Scientist: The target is a baseplate protein from Salmonella, possibly just one domain of it: MLRNESSQVTIGNDWTQITDGRADEVIQFYVVVDICRSPTRPAKDAPSLRYEATTVTITAPDIAWIRTVYVDSAIANIW

The starting nanobody, numbered sequentially, is: DVQLQASGGGSVQAGGSLRLSCVASQNIDSFLGMGWYRQVPGSQRERVALILDGKIYYAGSVEGRFTISRDNAKNSIYLQMNNLKPEDSAVYYCRAIRSSDYWGQGTQVTVSS

This is the structural model for those sequences.
């Protein structure tokens, strides 16, 4: 209950911070996304990994950023 | 609206076993995932076990001892807890995501040494 109050995050074409580095997070999404680990907001062309619909674990202390590739908007679930 | 009902908690001695059940009020086929969390008073809830689209995740402290399972016909998930330790004592909550994030009422597990 003291982690991010929202377990469902709207993500779009710009980088959205999906983890805050305080705990391990399991991130679930159903569209193609880019994910970048960075302590600050990444540049538009920052190196990133591209994922098809899947679930990814981000371990503390990494701060992860996510964006959609093809669709304008999607929901990512944080477990 | 989805309602989740957790049950099966109780008191056991260390080394014992318990099986928790969580029943959803609707078909779980459409759920994006389900799982078990636990909480000790004064601490944040911690992830114990998840079933997400056929993938299963366990916290390291329970891997090899706990098994999560799903029975779609009964709209239920289960947590088989073997070789219980005093540090497993907590209130256990089931969770599901579909259109929203849903949490069940907890069930107490107490493991005495």
């Amino acid at each position: 209950m003291l982690r991010n109050e929202s377990s469902q995050v709207t993500i779009g074409n710009d980088w959205t911070q999906i983890t805050d580095g305080r705990a391990d997070e399991v991130i679930q999404f159903y569209v193609v996304v880019d994910i970048c680990r960075s302590p600050t907001r990444p540049a538009k062309d920052a190196p990133s990994l591209r994922y098809e619909a899947t679930t990814v674990t981000i371990t503390a202390p990494d701060i992860a950023w996510i964006r959609t590739v093809y669709v304008d908007s999607a929901i990512a679930n944080i477990w | 609206d989805v309602q989740l009902q957790a049950s099966g908690g109780g008191s056991v001695q260390a080394g014992g076993s318990l099986r928790l059940s969580c029943v959803a009020s609707q078909n779980i086929d459409s759920f994006l995932g389900m799982g078990w969390y636990r909480q000790v008073p004064g601490s944040q809830r911690e992830r114990v076990a998840l079933i997400l689209d056929g993938k299963i995740y366990y916290a390291g402290s329970v891997e090899g001892r706990f098994t999560i399972s799903r029975d779609n016909a009964k709209n239920s998930i289960y947590l088989q807890m073997n070789n219980l330790k005093p540090e497993d004592s907590a209130v256990y909550y089931c969770r599901a995501i579909r259109s929203s994030d849903y949490w069940g009422q907890g069930t107490q597990v107490t493991v005495s040494s």

All structures and binding effects here are predictions from computer models, not measurements.

Scientist: True or false: D101Y in CDR3 would cost the binder some of its binding.

Colleague: True, predicted binding falls sharply. The binder's Asp101 hydrogen-bonds to the target's Ser7, whereas the tyrosine design has no reliable pose. A bulky ring may not fit there. The starting design remains the current lead.

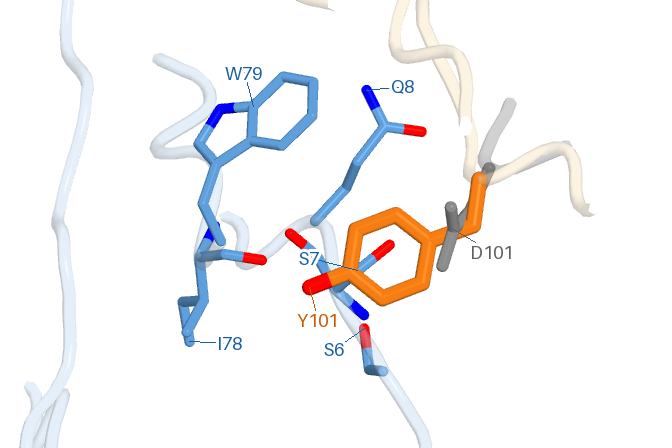
D101Y overlaid on the earlier pose near Ser7 and Trp79, with the old side chain gray, the new one orange and target residues blue. Only one of the repeated predictions is pictured each time, with dashes for its possible hydrogen bonds; the discussion ignores those that don't recur across predictions.

Scientist: Does I97M, also in CDR3, bind more tightly than the current lead?

Colleague: Yes, it is predicted to. Methionine keeps isoleucine's packing against the target's Asn77 and Trp79 and also reaches Gln8, which gains a backbone hydrogen bond from the binder's Arg98. A longer, flexible chain seems to suit this surface. This becomes the current lead.

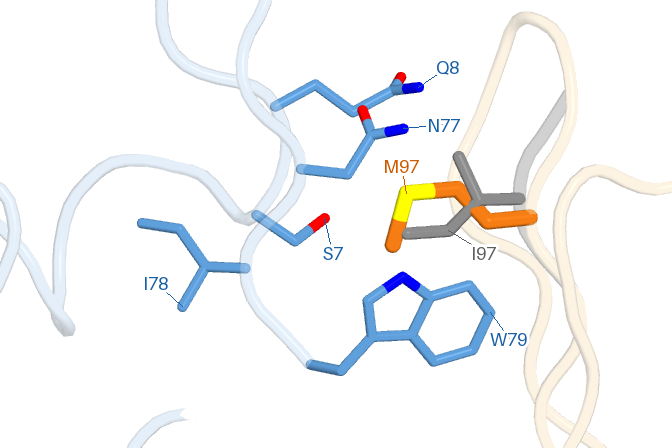
I97M with the target's Gln8, Asn77 and Trp79.

Scientist: Is M97G bad news for binding?

Colleague: Yes, very bad news in the model. Glycine has no side chain to cover the target's Gln8, Asn77 and Trp79, and no dependable pose emerges. Met97 stays.

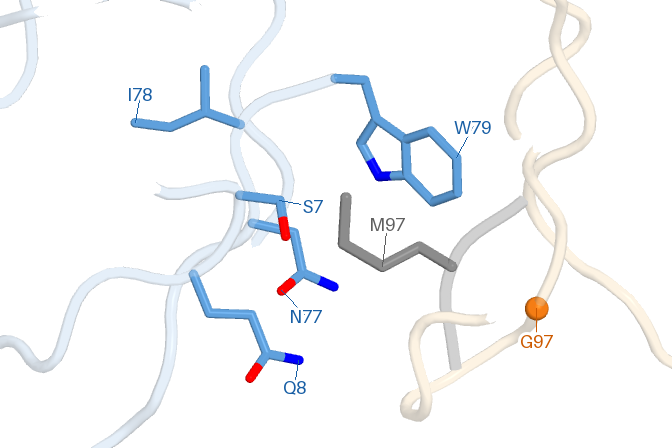
M97G with the target's Gln8, Asn77 and Trp79.

Scientist: True or false: K55R in CDR2 would weaken binding.

Colleague: False, predicted binding is about the same. Lysine's hydrogen bond to the target's Thr54 goes, and arginine finds no steady partner, while the binder's Arg47 picks up packing on Val26. That bond looks dispensable, but the mutation isn't kept.

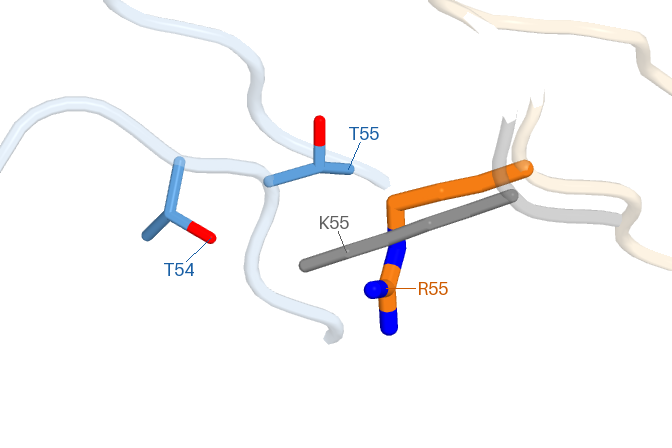
K55R with the target's Thr54 and Thr55.

Scientist: Does L50V+K55R+Y57H, all in CDR2, bind more tightly than the current lead?

Colleague: Yes, far more tightly, by prediction. Like the tyrosine, His57 rests against the target's Val26, but its smaller polar ring also hydrogen-bonds to the target's Thr55 and Thr57. Val50 keeps Trp79 and releases Val26, which the binder's Arg47 and Leu52 now contact. Arg55 and Leu52 pack against the target's Thr55, though Arg98 loses its bond to Gln8. Histidine plausibly suits those threonine hydroxyls, but the credit belongs to the set, which becomes the current lead.

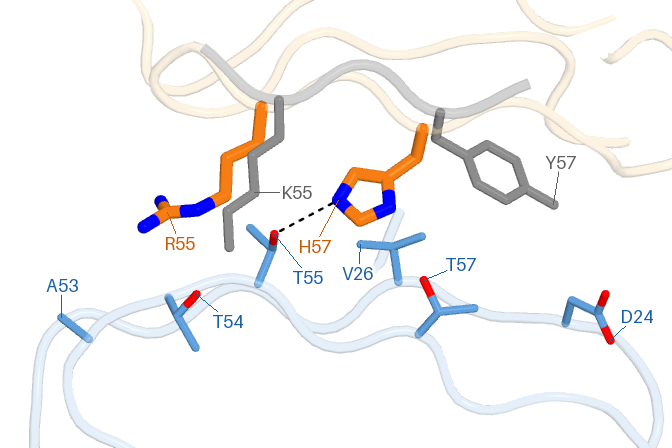
Y57H and K55R with the target's Val26, Thr55 and Thr57.

Scientist: Is L32I+L52Y+M97Q, one mutation in each CDR, bad news?

Colleague: Yes, a large predicted loss, with no trustworthy pose. In the current lead, Leu32 contacts the target's Gln28 and Tyr30, while Leu52 and Met97 both lie against Trp79. Altered shape or added polarity could disrupt that packing, but no single mutation can be blamed. None is kept.

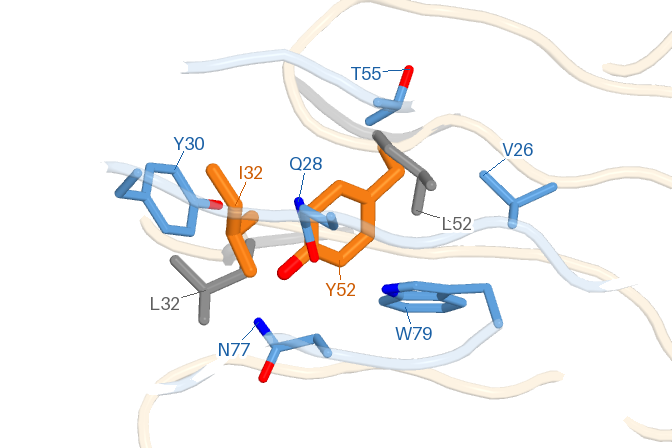
L52Y and L32I overlaid on the earlier pose near the target's Gln28, Tyr30 and Trp79.

Scientist: True or false: L52P+R55K+D101M would cost binding.

Colleague: True, the computed loss is large. Pro52 lets go of the target's Val26, Lys55 only grazes Thr55, and Met101 trades the Ser7 hydrogen bond for packing on Ser7, Asn77 and Trp79. The binder's Asp53 leaves Tyr30 and bonds to the target's Thr55, which His57 releases. Proline may distort CDR2, and the added packing evidently doesn't compensate. The current lead stands.

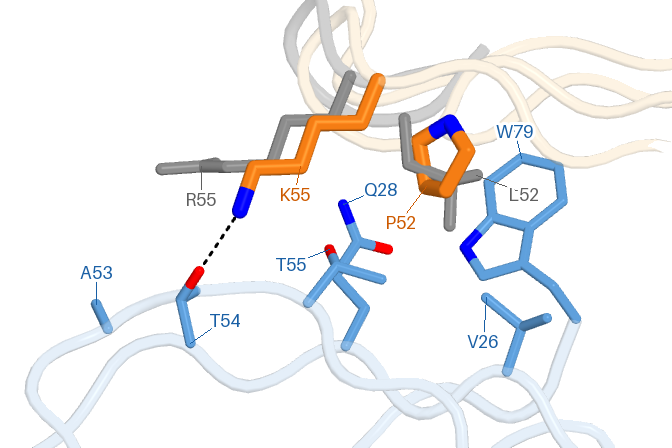
L52P and R55K with the target's Val26, Thr55 and Trp79.

Scientist: Does M34I+D53S+D101Q bind more tightly?

Colleague: No, it is predicted to bind far less tightly, so it is dropped. Position 34 in CDR1 stays marginal to the target's Trp79, and Gln101 preserves the Ser7 bond. But Ser53 lacks aspartate's hydrogen bonds to Gln28 and Tyr30, and the binder's Arg55 loses its packing. Serine may be too short, although that mutation isn't isolated.

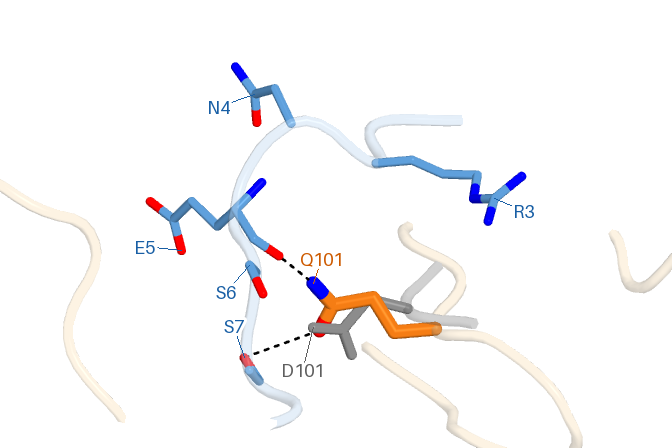
D101Q with the target's Ser6 and Ser7.

Scientist: Is L52I+R95Y+S99N bad news?

Colleague: Yes, predicted binding drops steeply and the pose is uncertain. The binder's Arg95 in CDR3 normally lies against the target's Trp79 and hydrogen-bonds to the Ile78 backbone. Tyrosine may not manage both, and isoleucine's earlier branching could upset packing at position 52. The set is discarded.

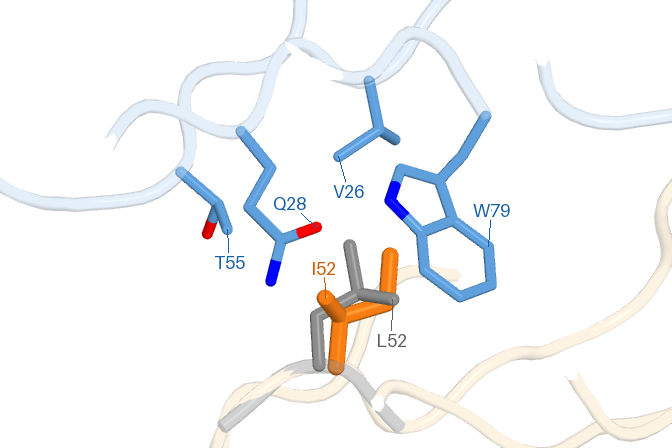
L52I with the target's Val26, Thr55 and Trp79.

Scientist: True or false: R55Y would cost binding.

Colleague: True, a great deal in the model. Tyrosine keeps contact with the target's Thr55, adds Val26 and hydrogen-bonds to Thr57. Yet the binder's Asp53 loses its bonds to Gln28 and Tyr30, and Leu52 comes off Val26. The ring seems to gain contacts at its neighbors' expense. Arg55 stays.

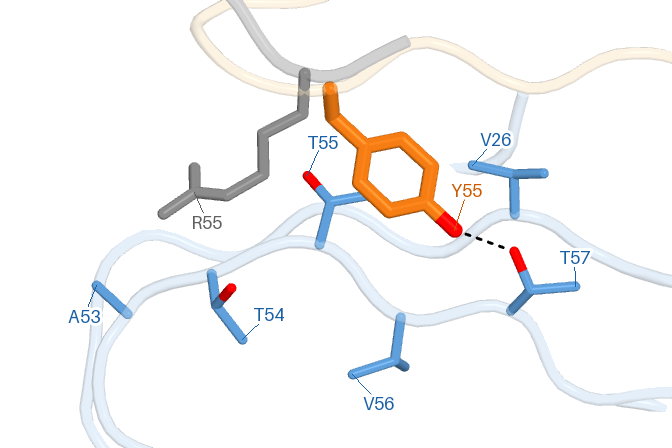
R55Y with the target's Val26, Thr55 and Thr57.

Scientist: Does S99N alone bind more tightly?

Colleague: No, about as tightly, by prediction. Serine and asparagine both merely brush the target's Gln8 from CDR3. That suggests the loss with L52I+R95Y+S99N came from the other mutations. The current lead is unchanged.

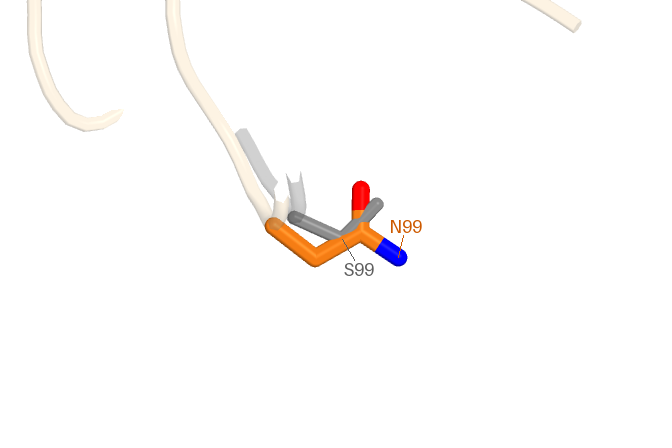
S99N, with no target residue close enough to be drawn.

Scientist: Is L52D bad news?

Colleague: Yes, predicted binding is far weaker, with no credible pose. Leucine sits against the target's Val26, Thr55 and Trp79, and burying a charge on that largely nonpolar patch is probably costly. Leu52 stays.

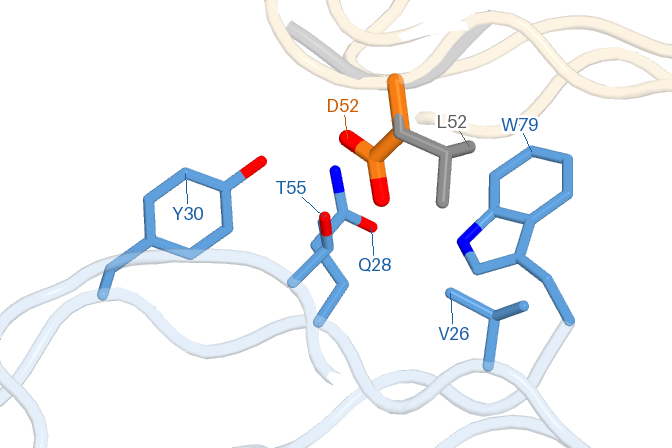
L52D overlaid on the earlier pose near the target's Val26, Thr55 and Trp79.

Scientist: True or false: L52F+M97F+S99K would weaken binding.

Colleague: True, the model shows a large loss and cannot settle on a pose. The binder's Leu52 and Met97 both pack against the target's Trp79, and rigid rings may crowd it despite being hydrophobic. Lys99 also adds a charge near Gln8, so the cause is unresolved. None carries forward.

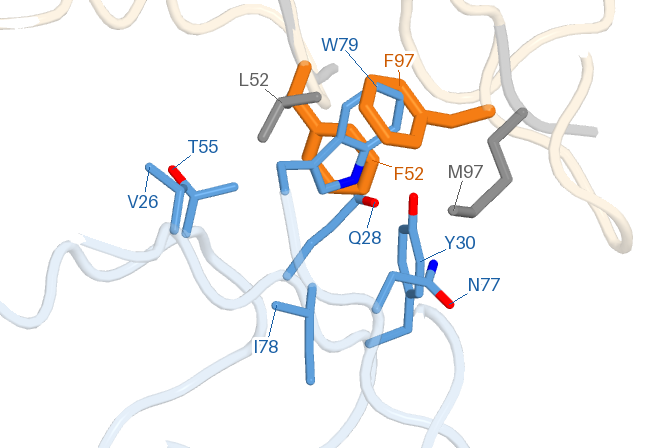
L52F and M97F overlaid on the earlier pose near the target's Val26, Asn77 and Trp79.

Scientist: Does G33R+D53L+R55K bind more tightly?

Colleague: No, far less tightly in the prediction, with no reliable pose. Leucine cannot make Asp53's hydrogen bonds to the target's Gln28 and Tyr30. Arginine may also be too large for position 33 in CDR1, where glycine skims the target's Trp79. The current lead holds.

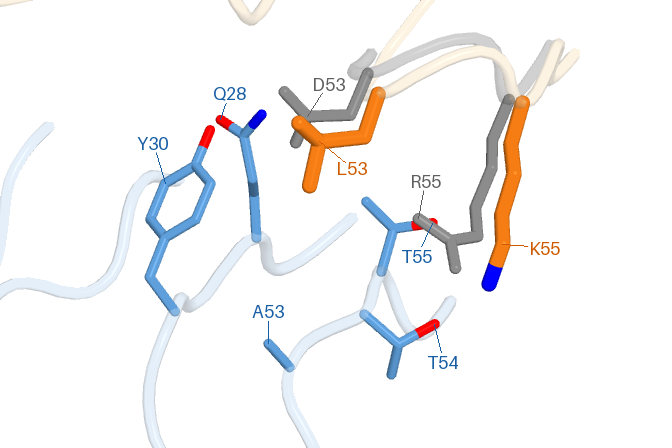
D53L and R55K overlaid on the earlier pose near the target's Gln28, Tyr30 and Thr55.

Scientist: Is G33E+R55K+S100D bad news?

Colleague: Yes, another large predicted loss without a dependable pose, and it is set aside. It puts acidic side chains near the target's Trp79 and Gln8. Lysine and arginine were comparable at binder position 55 in an earlier design, so the acids are likelier suspects.

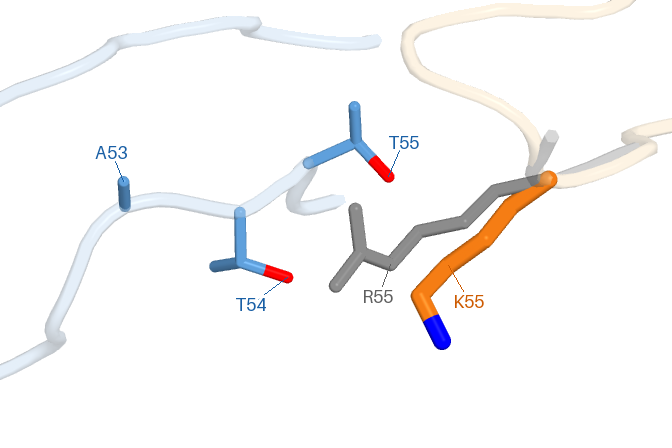
R55K overlaid on the earlier pose near the target's Thr54 and Thr55.

Scientist: True or false: R55F would cost binding.

Colleague: True, predicted binding is weaker, though the drop is smaller than with tyrosine. Phenylalanine packs against the target's Val26 and Thr55, and again the binder's Asp53 loses its hydrogen bonds and Leu52 leaves Val26. That points to the ring itself as the problem. Arg55 remains.

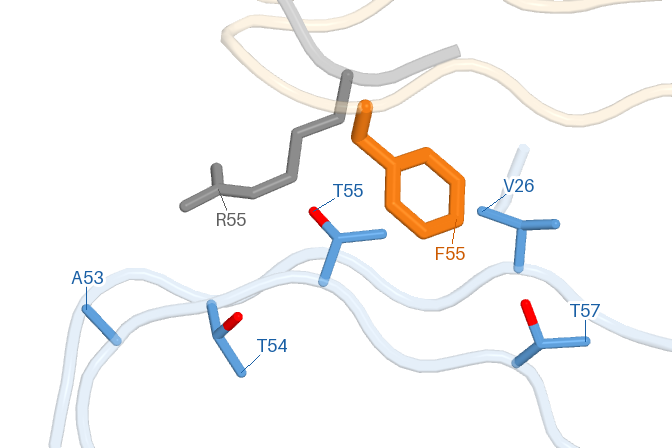
R55F with the target's Val26, Thr55 and Thr57.

Scientist: Does D29N+F31L+S100G bind more tightly?

Colleague: Yes, it is predicted to, and it becomes the current lead. Positions 29 and 31 in CDR1 make no lasting target contact before or after, and Gly100, like the serine, only grazes the target's Gln8. The binder's Arg98 regains its backbone bond to Gln8, while Leu52 loses Val26. A change in loop shape is possible, but the mutated residues' contacts don't explain the gain.

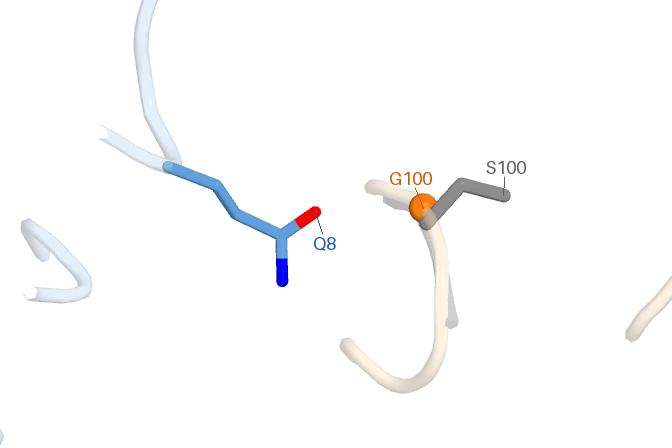
S100G with the target's Gln8.

Scientist: Is G33W+M97L+S99N bad news?

Colleague: Yes, predicted binding falls sharply and no convincing pose remains. Tryptophan may crowd the target's Trp79, and leucine may not reproduce Met97's reach across Ser7, Gln8, Asn77 and Trp79. S99N was neutral earlier, so suspicion falls on the other mutations. The set isn't kept.

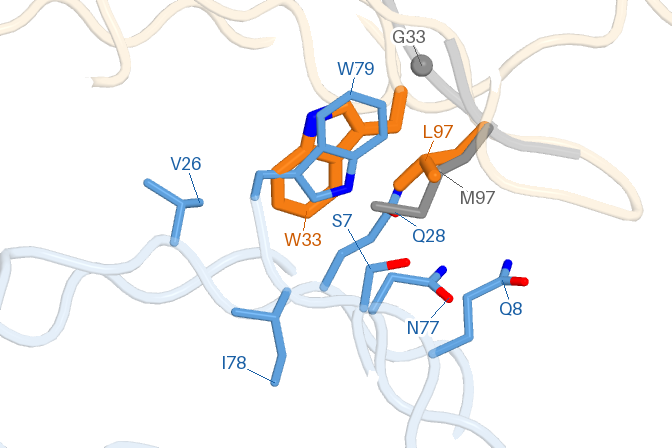
M97L and G33W overlaid on the earlier pose near the target's Gln8, Asn77 and Trp79.

Scientist: Which design is best overall?

Colleague: The one carrying D29N+F31L+L50V+K55R+Y57H+I97M+S100G, which has a confidently modelled interface and far better predicted binding than the start: DVQLQASGGGSVQAGGSLRLSCVASQNINSLLGMGWYRQVPGSQRERVAVILDGRIHYAGSVEGRFTISRDNAKNSIYLQMNNLKPEDSAVYYCRAMRSGDYWGQGTQVTVSS

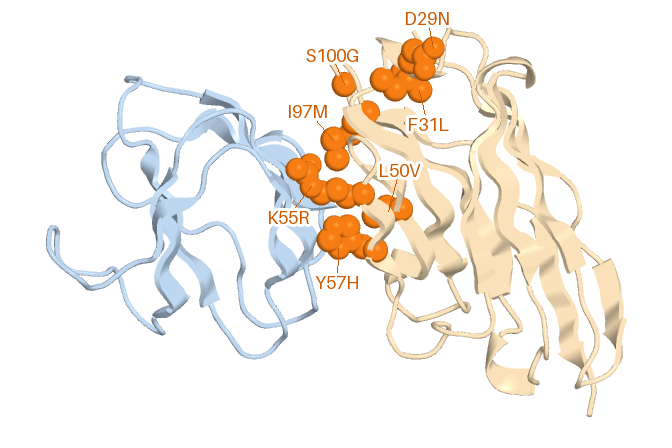
The final complex, with the target pale blue, the binder pale orange and side chains that differ from the start as orange spheres.

Scientist: What does this target want from a binder?

Colleague: The predictions favor surrounding the target's Trp79 with the binder's Tyr37, Val50, Leu52, Arg95 and Met97. Position 52 appears to need a moderately sized aliphatic side chain, and position 97 a long, flexible, nonpolar one.

Around that core, they favor well-placed polar groups. The binder's Asp53 bonds to the target's Gln28 and Tyr30, His57 to Thr55 and Thr57, and Asp101 to Ser7. Arg47 and Arg95 hold the target's backbone, while the backbones of Leu32 and Arg98 bond to Gln28 and Gln8.

They argue against aspartate at binder position 52, glycine at 97, tyrosine at 101 and aromatic rings at 55. Replacing Gly33 or Asp53 also looks risky, though that evidence comes only from combined mutations. Above all, they favor new contacts that leave the hydrogen bonds from Asp53 intact.